Q: The target is an insertion element protein from Sulfolobaceae, possibly one domain of it: MGRKPVIRQDLACPSCGSHHVVKCGKPLGRQRYLCRDCGKYFLADASYHHYSRELREEALRMYANGMSMRAISRVLNVPLGTVFTWVKRYGKQKYEKLVDLWSRAKEFVKGKVVTKVVDEMWTYLYRNTRAFYKWVFTCYVYTKIGAYLIYSVGDRDENTFREIKVHLPDHGRWVSDDYNVYFRLKNHTVVSPVNPNEALHSSLRDRLVRFKRATKAVNRSINMMKYSIALVLWERRLIPEFVA

The starting design is a 71-residue minibinder: SYLDLFLYMDVFEKKIKDEKQLKEFQRKASEFISKEGRKPGAPERFMKLVQRLLGLTKEEAERILDKQLNQ

Predicted complex (target, then binder):
């Protein structure tokens, strides 16, 4: 007779925030659970706390507005690991929804006048530390009906820019600084300065610097950067709301 | 937003058939946007530039802009 699967709406995995947990023994009289999403074991009797949806959403809003995970943990009295898990899980969901919105926006803006402003957020080049410093290429898509941001994270190269182009409308004017040799852009206007939203770039840079300090794994660092930016774009309403 | 000026460029470039005139328009427009585009009153002054460069009346330029951007 195996364990009966239990989805606890009042119980969340402290590592990833999932409610998809099953009972998994009672060592020393304490109920242990297994998270079906991340595979971590945890105890949820005397020291476990349920965290409301409202508290989680507040934490994510604090994070998207530039507050560090450690500061959020202190202010909200929520374990740091739980805050990290919330950013990862719900940031991933927001990122995936954003990619879908980009695809729908690309179709919706056919036949409309579109300006595509390309910029780079990170100018730091460390000769020996590619794992800590990545480039965020941004394209601010501007139309009369609305504006939104598309981005990619990677090295400063054509492959990272090509990741943006997959999501962009095929038509419209490109706008950038003098850095156009690398992208081979057509219908291209060069202007200086080319920063459509300086406050956004400053906020993203501060967030990504703090994230770099908190992580060590390259792949998790890249994904967490993508998720963090998505949370910021949703909070700042730099998503294509006209197709939402 | 100064980004509107790029939309205006796209609209009015479509009205230019002569390649030399197109290149001069593009040069003057991008120079204006770089120097003046973020200053107060820039949209109105840009539309005056367009009128001068293309030989359009104010009413003609506004009609062209409204048709292309609001449809």
């Amino acid at each position: 007779m195996g364990r009966k699967p239990v989805i606890r709406q009042d119980l969340a995995c402290p590592s990833c925030g999932s409610h998809h947990v099953v009972k998994c023994g009672k060592p020393l009289g304490r109920q242990r659970y297994l998270c079906r999403d991340c595979g971590k074991y945890f105890l949820a009797d005397a020291s476990y706390h349920h965290y409301s949806r409202e508290l989680r959403e507040e934490a994510l809003r604090m994070y998207a507005n530039g507050m560090s995970m450690r500061a959020i943990s202190r202010v909200l009295n929520v374990p740091l690991g739980t805050v990290f898990t919330w950013v990862k899980r719900y940031g991933k969901q927001k990122y995936e929804k954003l990619v879908d919105l980009w695809s729908r926006a690309k179709e919706f803006v056919k036949g409309k006048v579109v300006t595509k402003v390309v910029d780079e957020m990170w100018t730091y080049l460390y000769r020996n530390t590619r794992a800590f410093y990545k480039w965020v290429f941004t394209c601010y898509v501007y139309t009369k009906i609305g504006a939104y941001l598309i981005y990619s994270v990677g090295d400063r190269d054509e492959n990272t820019f090509r990741e943006i182009k997959v999501h962009l409308p095929d038509h419209g004017r490109w706008v950038s600084d003098d850095y156009n040799v690398y992208f081979r852009l057509k219908n291209h206007t060069v202007v200086s300065p080319v920063n459509p939203n300086e406050a956004l770039h400053s906020s993203l840079r501060d967030r990504l610097v703090r994230f770099k300090r908190a992580t060590k794994a390259v792949n998790r660092s890249i994904n967490m950067m993508k998720y963090s930016i998505a949370l910021v774009l949703w909070e700042r309403r730099l998503i294509p709301e006209f197709v939402a | 937003s100064y980004l509107d000026l790029f939309l205006y460029m796209d609209v009015f470039e479509k009205k230019i058939k002569d390649e030399k005139q197109l290149k001069e328009f593009q040069r003057k427009a991008s120079e204006f946007i770089s120097k003046e585009g973020r200053k107060p009153g820039a949209p109105e002054r840009f539309m005056k530039l367009v009128q001068r460069l293309l030989g359009l009346t104010k009413e003609e330029a506004e009609r062209i802009l409204d048709k292309q951007l609001n449809q």

Where do they meet?

A: The binder's first helix lies against target strands bearing Y140, Y142, R173 and V175, while nearby target loops contribute V113 and P196. Every structure and binding effect described here is computed rather than measured. Each round is compared with the baseline, the best design up to that point.

Q: What does D10W do?

A: Binder D10, in helix 1, rests against target V113 and forms a salt bridge with target R173. With tryptophan there, the design ranks far worse. No reliable pose emerges, but the likely costs are a lost charge pair and a bulky ring to accommodate.

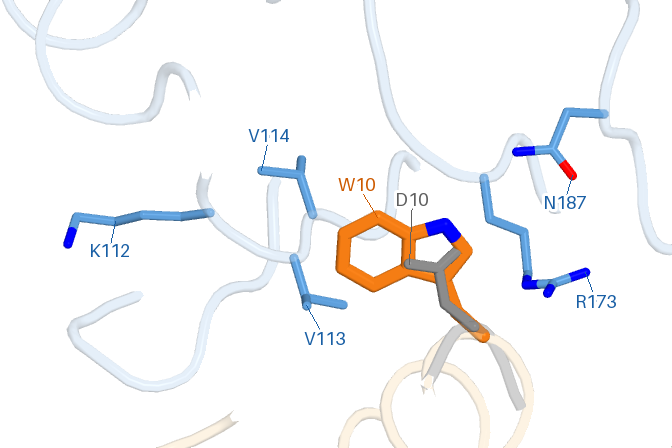
D10W laid onto the baseline pose near target V113 and R173, with the old side chain gray, the new one orange and target residues blue. Only one of the repeated predictions is pictured each time, with dashes for its possible hydrogen bonds; a bond that most other predictions lack is treated as absent in the text.

Q: And M9N, next door?

A: The binder's M9 lies against target R173 and T189. This variant underperforms badly in silico and cannot be placed with confidence. Short, polar asparagine probably cannot replace the contact that methionine's long nonpolar chain provides.

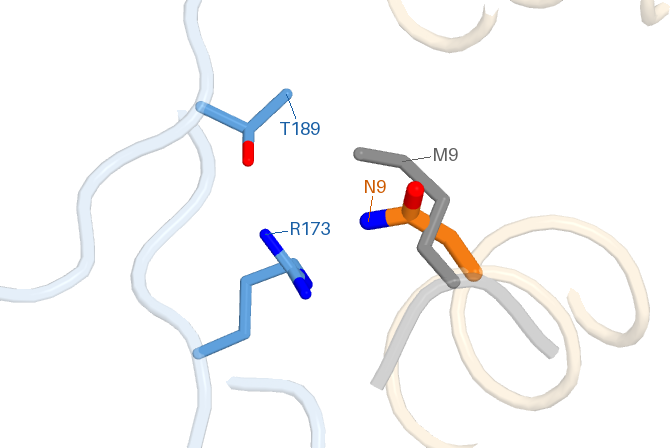
M9N overlaid on the baseline pose, beside target R173 and T189.

Q: How does D10M fare?

A: It replaces the aspartate that meets target V113 and R173, and it ranks far worse, with no dependable pose. Since flexible methionine suffers as well as tryptophan, ring bulk alone seems an insufficient explanation. Both mutations remove the negative charge.

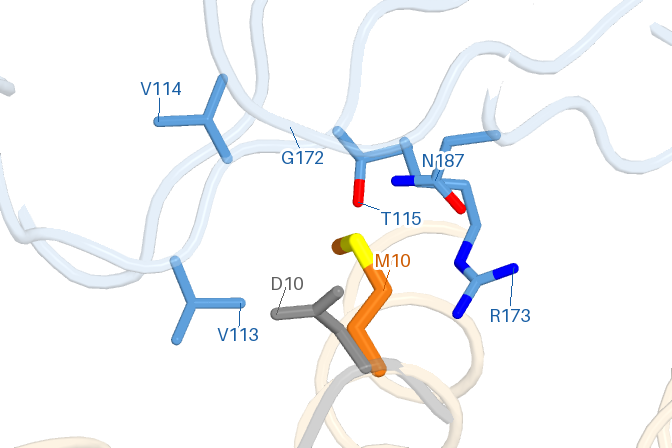
D10M on the baseline pose, among target V113, T115 and R173.

Q: What about F6Q?

A: Binder F6 reaches from helix 1 into a patch formed by target T115, R173, V175 and V191. Glutamine ranks far below the baseline. Its placement is uncertain, but a polar amide is presumably a poor substitute for an aromatic ring against those valines.

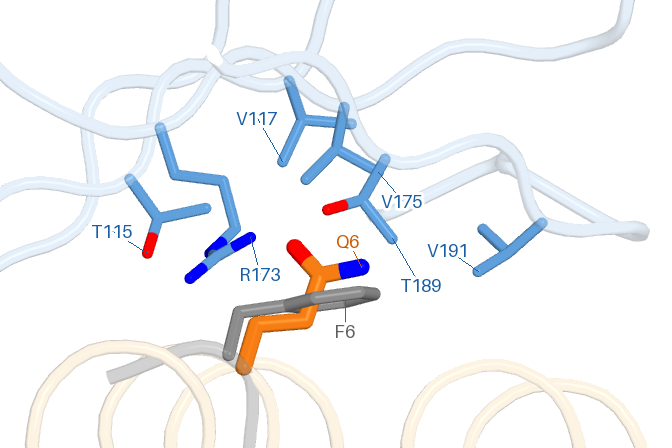
F6Q superimposed on the baseline pose, with target T115, R173, V175 and V191.

Q: What happens with Y2R?

A: Near the start of helix 1, binder Y2 only grazes the target loop from P193 to P196. The mutation underperforms by a wide margin in silico, leaving no trustworthy pose. Such light contacts do not explain so large a drop. One possibility is that a positive charge sits poorly at the helix's amino end.

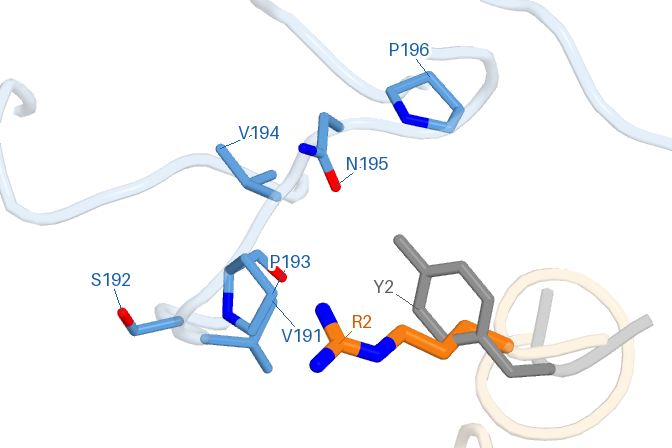
Y2R set on the baseline pose, alongside target residues V191 to P196.

Q: And Q68E?

A: Binder Q68 sits in helix 4 and just brushes target V113. The variant ranks far better and becomes the baseline. E68 itself still hardly reaches V113. Elsewhere, binder S1 gains a hydrogen bond to target Y142, binder Y2 settles against target V194, and binder D10 loses its packing with V113. The contacts at position 68 do not account for the gain, which may reflect longer-range attraction to this lysine-bearing part of the target, or an effect within the binder.

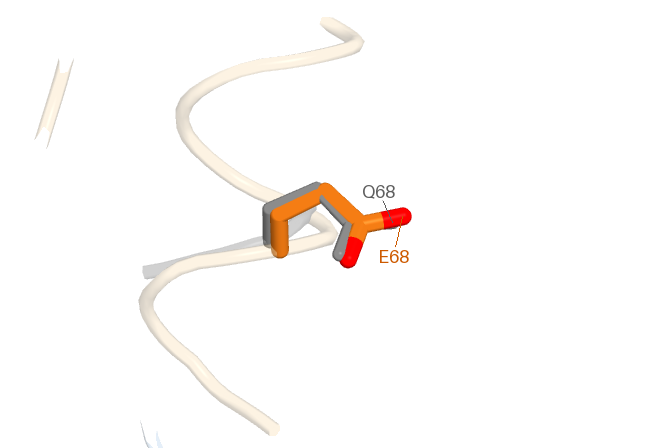
Q68E, with no target residue near enough to be drawn.

Q: What does Q71K do?

A: Q71, the binder's terminal residue, hydrogen-bonds through its backbone to target K112. Lysine ranks about the same, so the baseline keeps Q71. The bond persists, while binder F6 picks up target T189 and binder Y2 loses its packing with target V194. A backbone contact plausibly cares little about this side-chain swap.

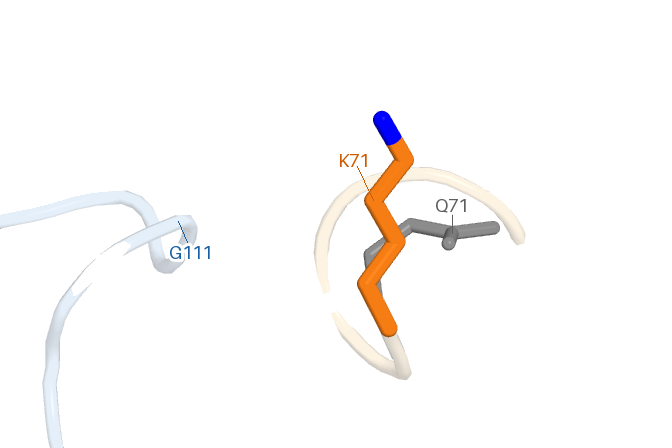
Q71K beside target G111.

Q: How about M9W?

A: In the current baseline, binder M9 leans on target R173. Tryptophan outperforms it in silico and is carried forward with E68. W9 also lies against R173, and again F6 gains target T189 while Y2 loses target V194. A broad aromatic ring can make good contact with arginine, which may explain why it beats methionine where small asparagine falls short.

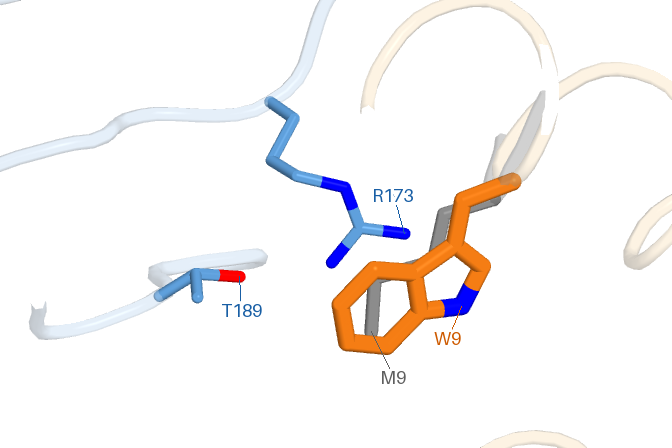
M9W next to target R173 and T189.

Q: What comes of D4W?

A: Binder D4, in helix 1, both touches target Y142 and hydrogen-bonds to it. The mutation ranks far worse, and the complex has no convincing pose. Losing the bond or adding bulk could each be responsible.

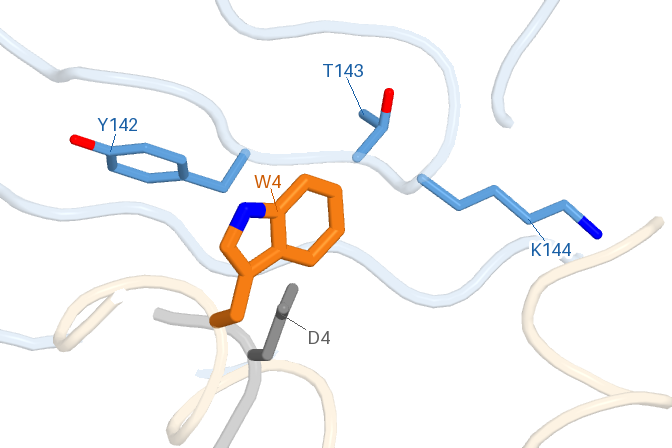
D4W with target Y142, T143 and K144.

Q: And D4A?

A: This trims the same partner of target Y142 to a methyl group. It too underperforms heavily in silico, without a reliable pose. Crowding cannot readily explain that, so something aspartate supplies probably matters.

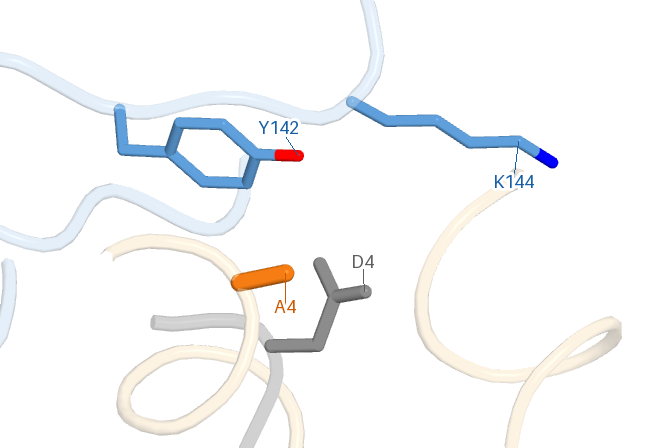
D4A near target Y142 and K144.

Q: What does D10Q do?

A: Binder D10 now lies against target R173 and keeps its salt bridge to it. Glutamine ranks far worse. It is modelled touching target V113, G172 and R173, with hydrogen bonds to T115 and the backbones of V114 and R173. However, the salt bridge is gone, as is binder Q71's bond to target K112. All three replacements for D10 are neutral, suggesting that the charge is worth more than these added contacts.

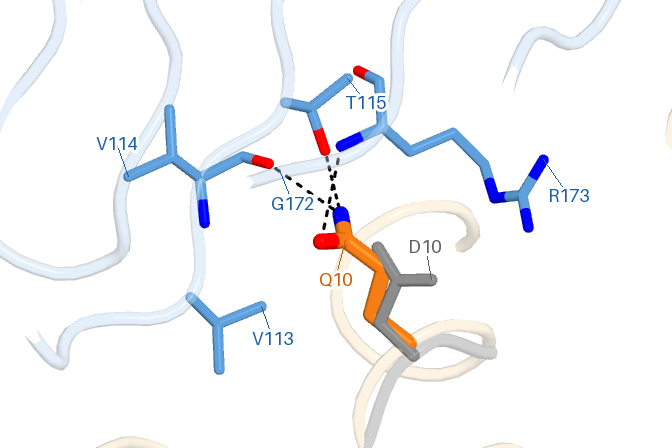
D10Q among target V113, V114, T115, G172 and R173.

Q: How does Q71Y compare?

A: It replaces the binder glutamine whose backbone bonds to target K112. The design ranks roughly level with the baseline, and the mutation is not kept. Y71 trades that bond for one to the backbone of target V113 and nestles against target K112 and I145. The exchange may be even, or the chain end may simply contribute little.

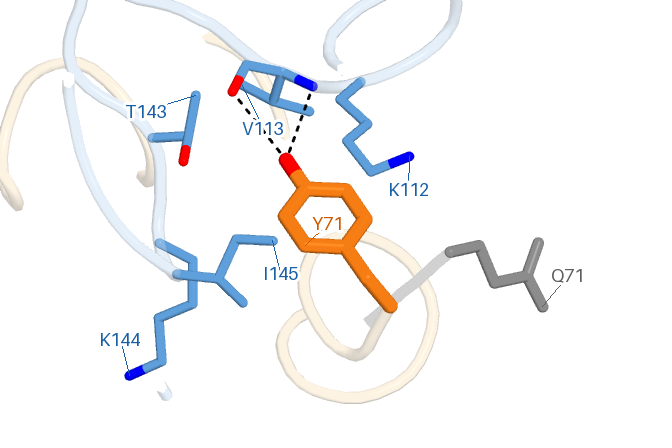
Q71Y, with the old binder laid onto the new pose, near target K112, V113 and I145.

Q: What about W9Y?

A: Binder W9 rests on target R173. Tyrosine underperforms sharply in silico and yields no dependable pose. An aromatic ring alone is apparently not enough. Since methionine also supports a pose, a long or broad, largely nonpolar side chain may be what counts, with tyrosine's hydroxyl or shape fitting poorly.

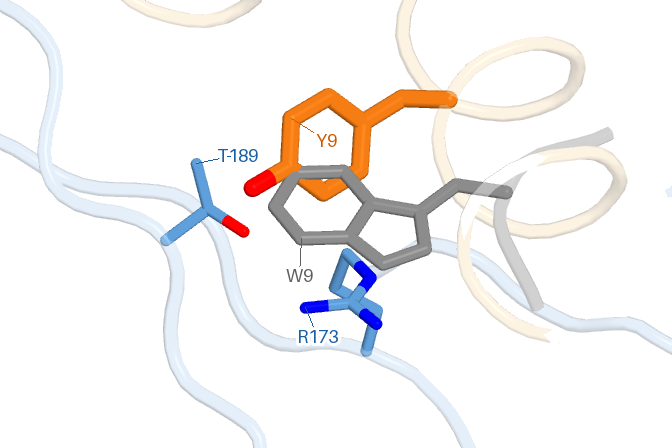
W9Y beside target R173 and T189.

Q: And D4N?

A: Here the binder aspartate bonded to target Y142 becomes an amide of nearly the same size. The design ranks far worse, and its placement is unresolved. Asparagine can still form hydrogen bonds, so together with alanine and tryptophan it points to a need for the carboxylate, either as a stronger acceptor or for its charge.

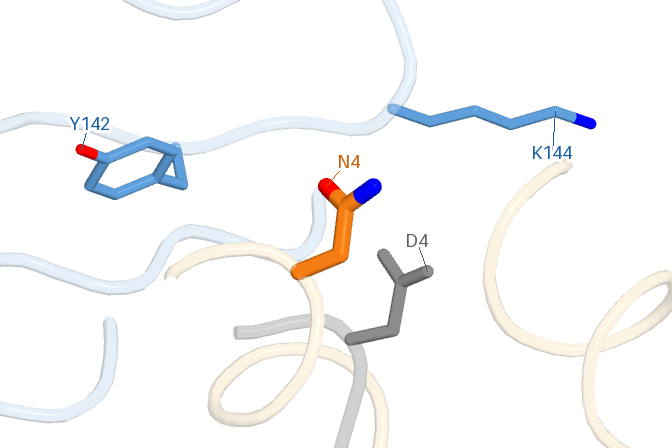
D4N with target Y142 and K144.

Q: What happens with E68Y?

A: Binder E68 makes only glancing contact with target V113. Tyrosine ranks worse, so glutamate stays. Y68 likewise skims V113, and binder F6 loses its packing with target T189. Glutamate's lead over both glutamine and tyrosine fits a benefit from negative charge, though no direct contact establishes that.

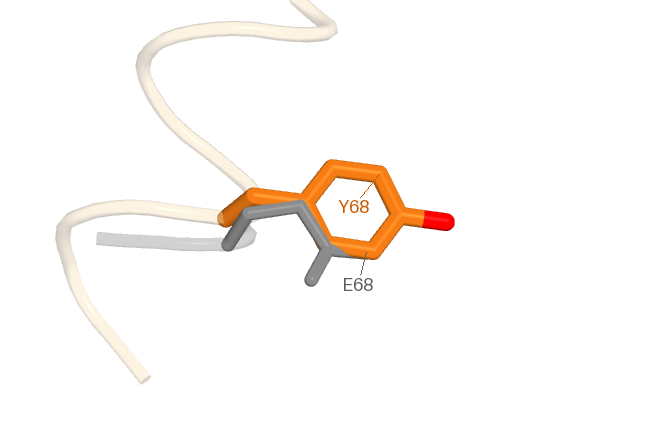
E68Y, with no target residue within drawing range.

Q: Which design comes out on top?

A: The one carrying Q68E and M9W, which ranks far better than the start and has a confidently predicted interface. Its sequence is: SYLDLFLYWDVFEKKIKDEKQLKEFQRKASEFISKEGRKPGAPERFMKLVQRLLGLTKEEAERILDKELNQ

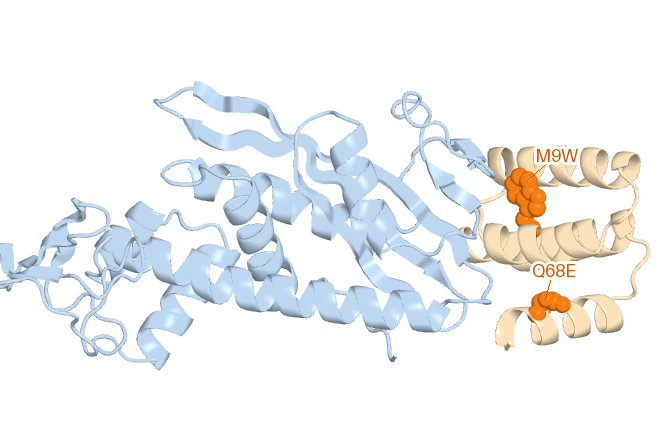
The whole final complex, with the target pale blue, the binder pale orange, and the side chains changed by M9W and Q68E as orange spheres.

Q: So what does this target want from a binder?

A: The predictions favor a helix with a nonpolar face flanked by acids. Target R173 is the focus: binder D10 and E13 form salt bridges with it, while F6 and W9 lie against it. F6 also covers target T115, V175 and T189. Target Y142 is a second anchor, hydrogen-bonding with binder S1 and D4 and meeting the nonpolar L3 and L7. The roles of S1, L3, L7 and E13 rest on modelled contacts alone, as none is mutated.

On the binder, the preferred side chains are aspartate at 4 and 10, phenylalanine at 6 and tryptophan at 9. Tyrosine at 2 and glutamate at 68 are also favored despite their modest contacts, whereas position 71 tolerates lysine or tyrosine. The predictions argue against neutralizing D4, D10 or E68, even with a similar amide, and against glutamine at 6, asparagine or tyrosine at 9, and arginine at 2.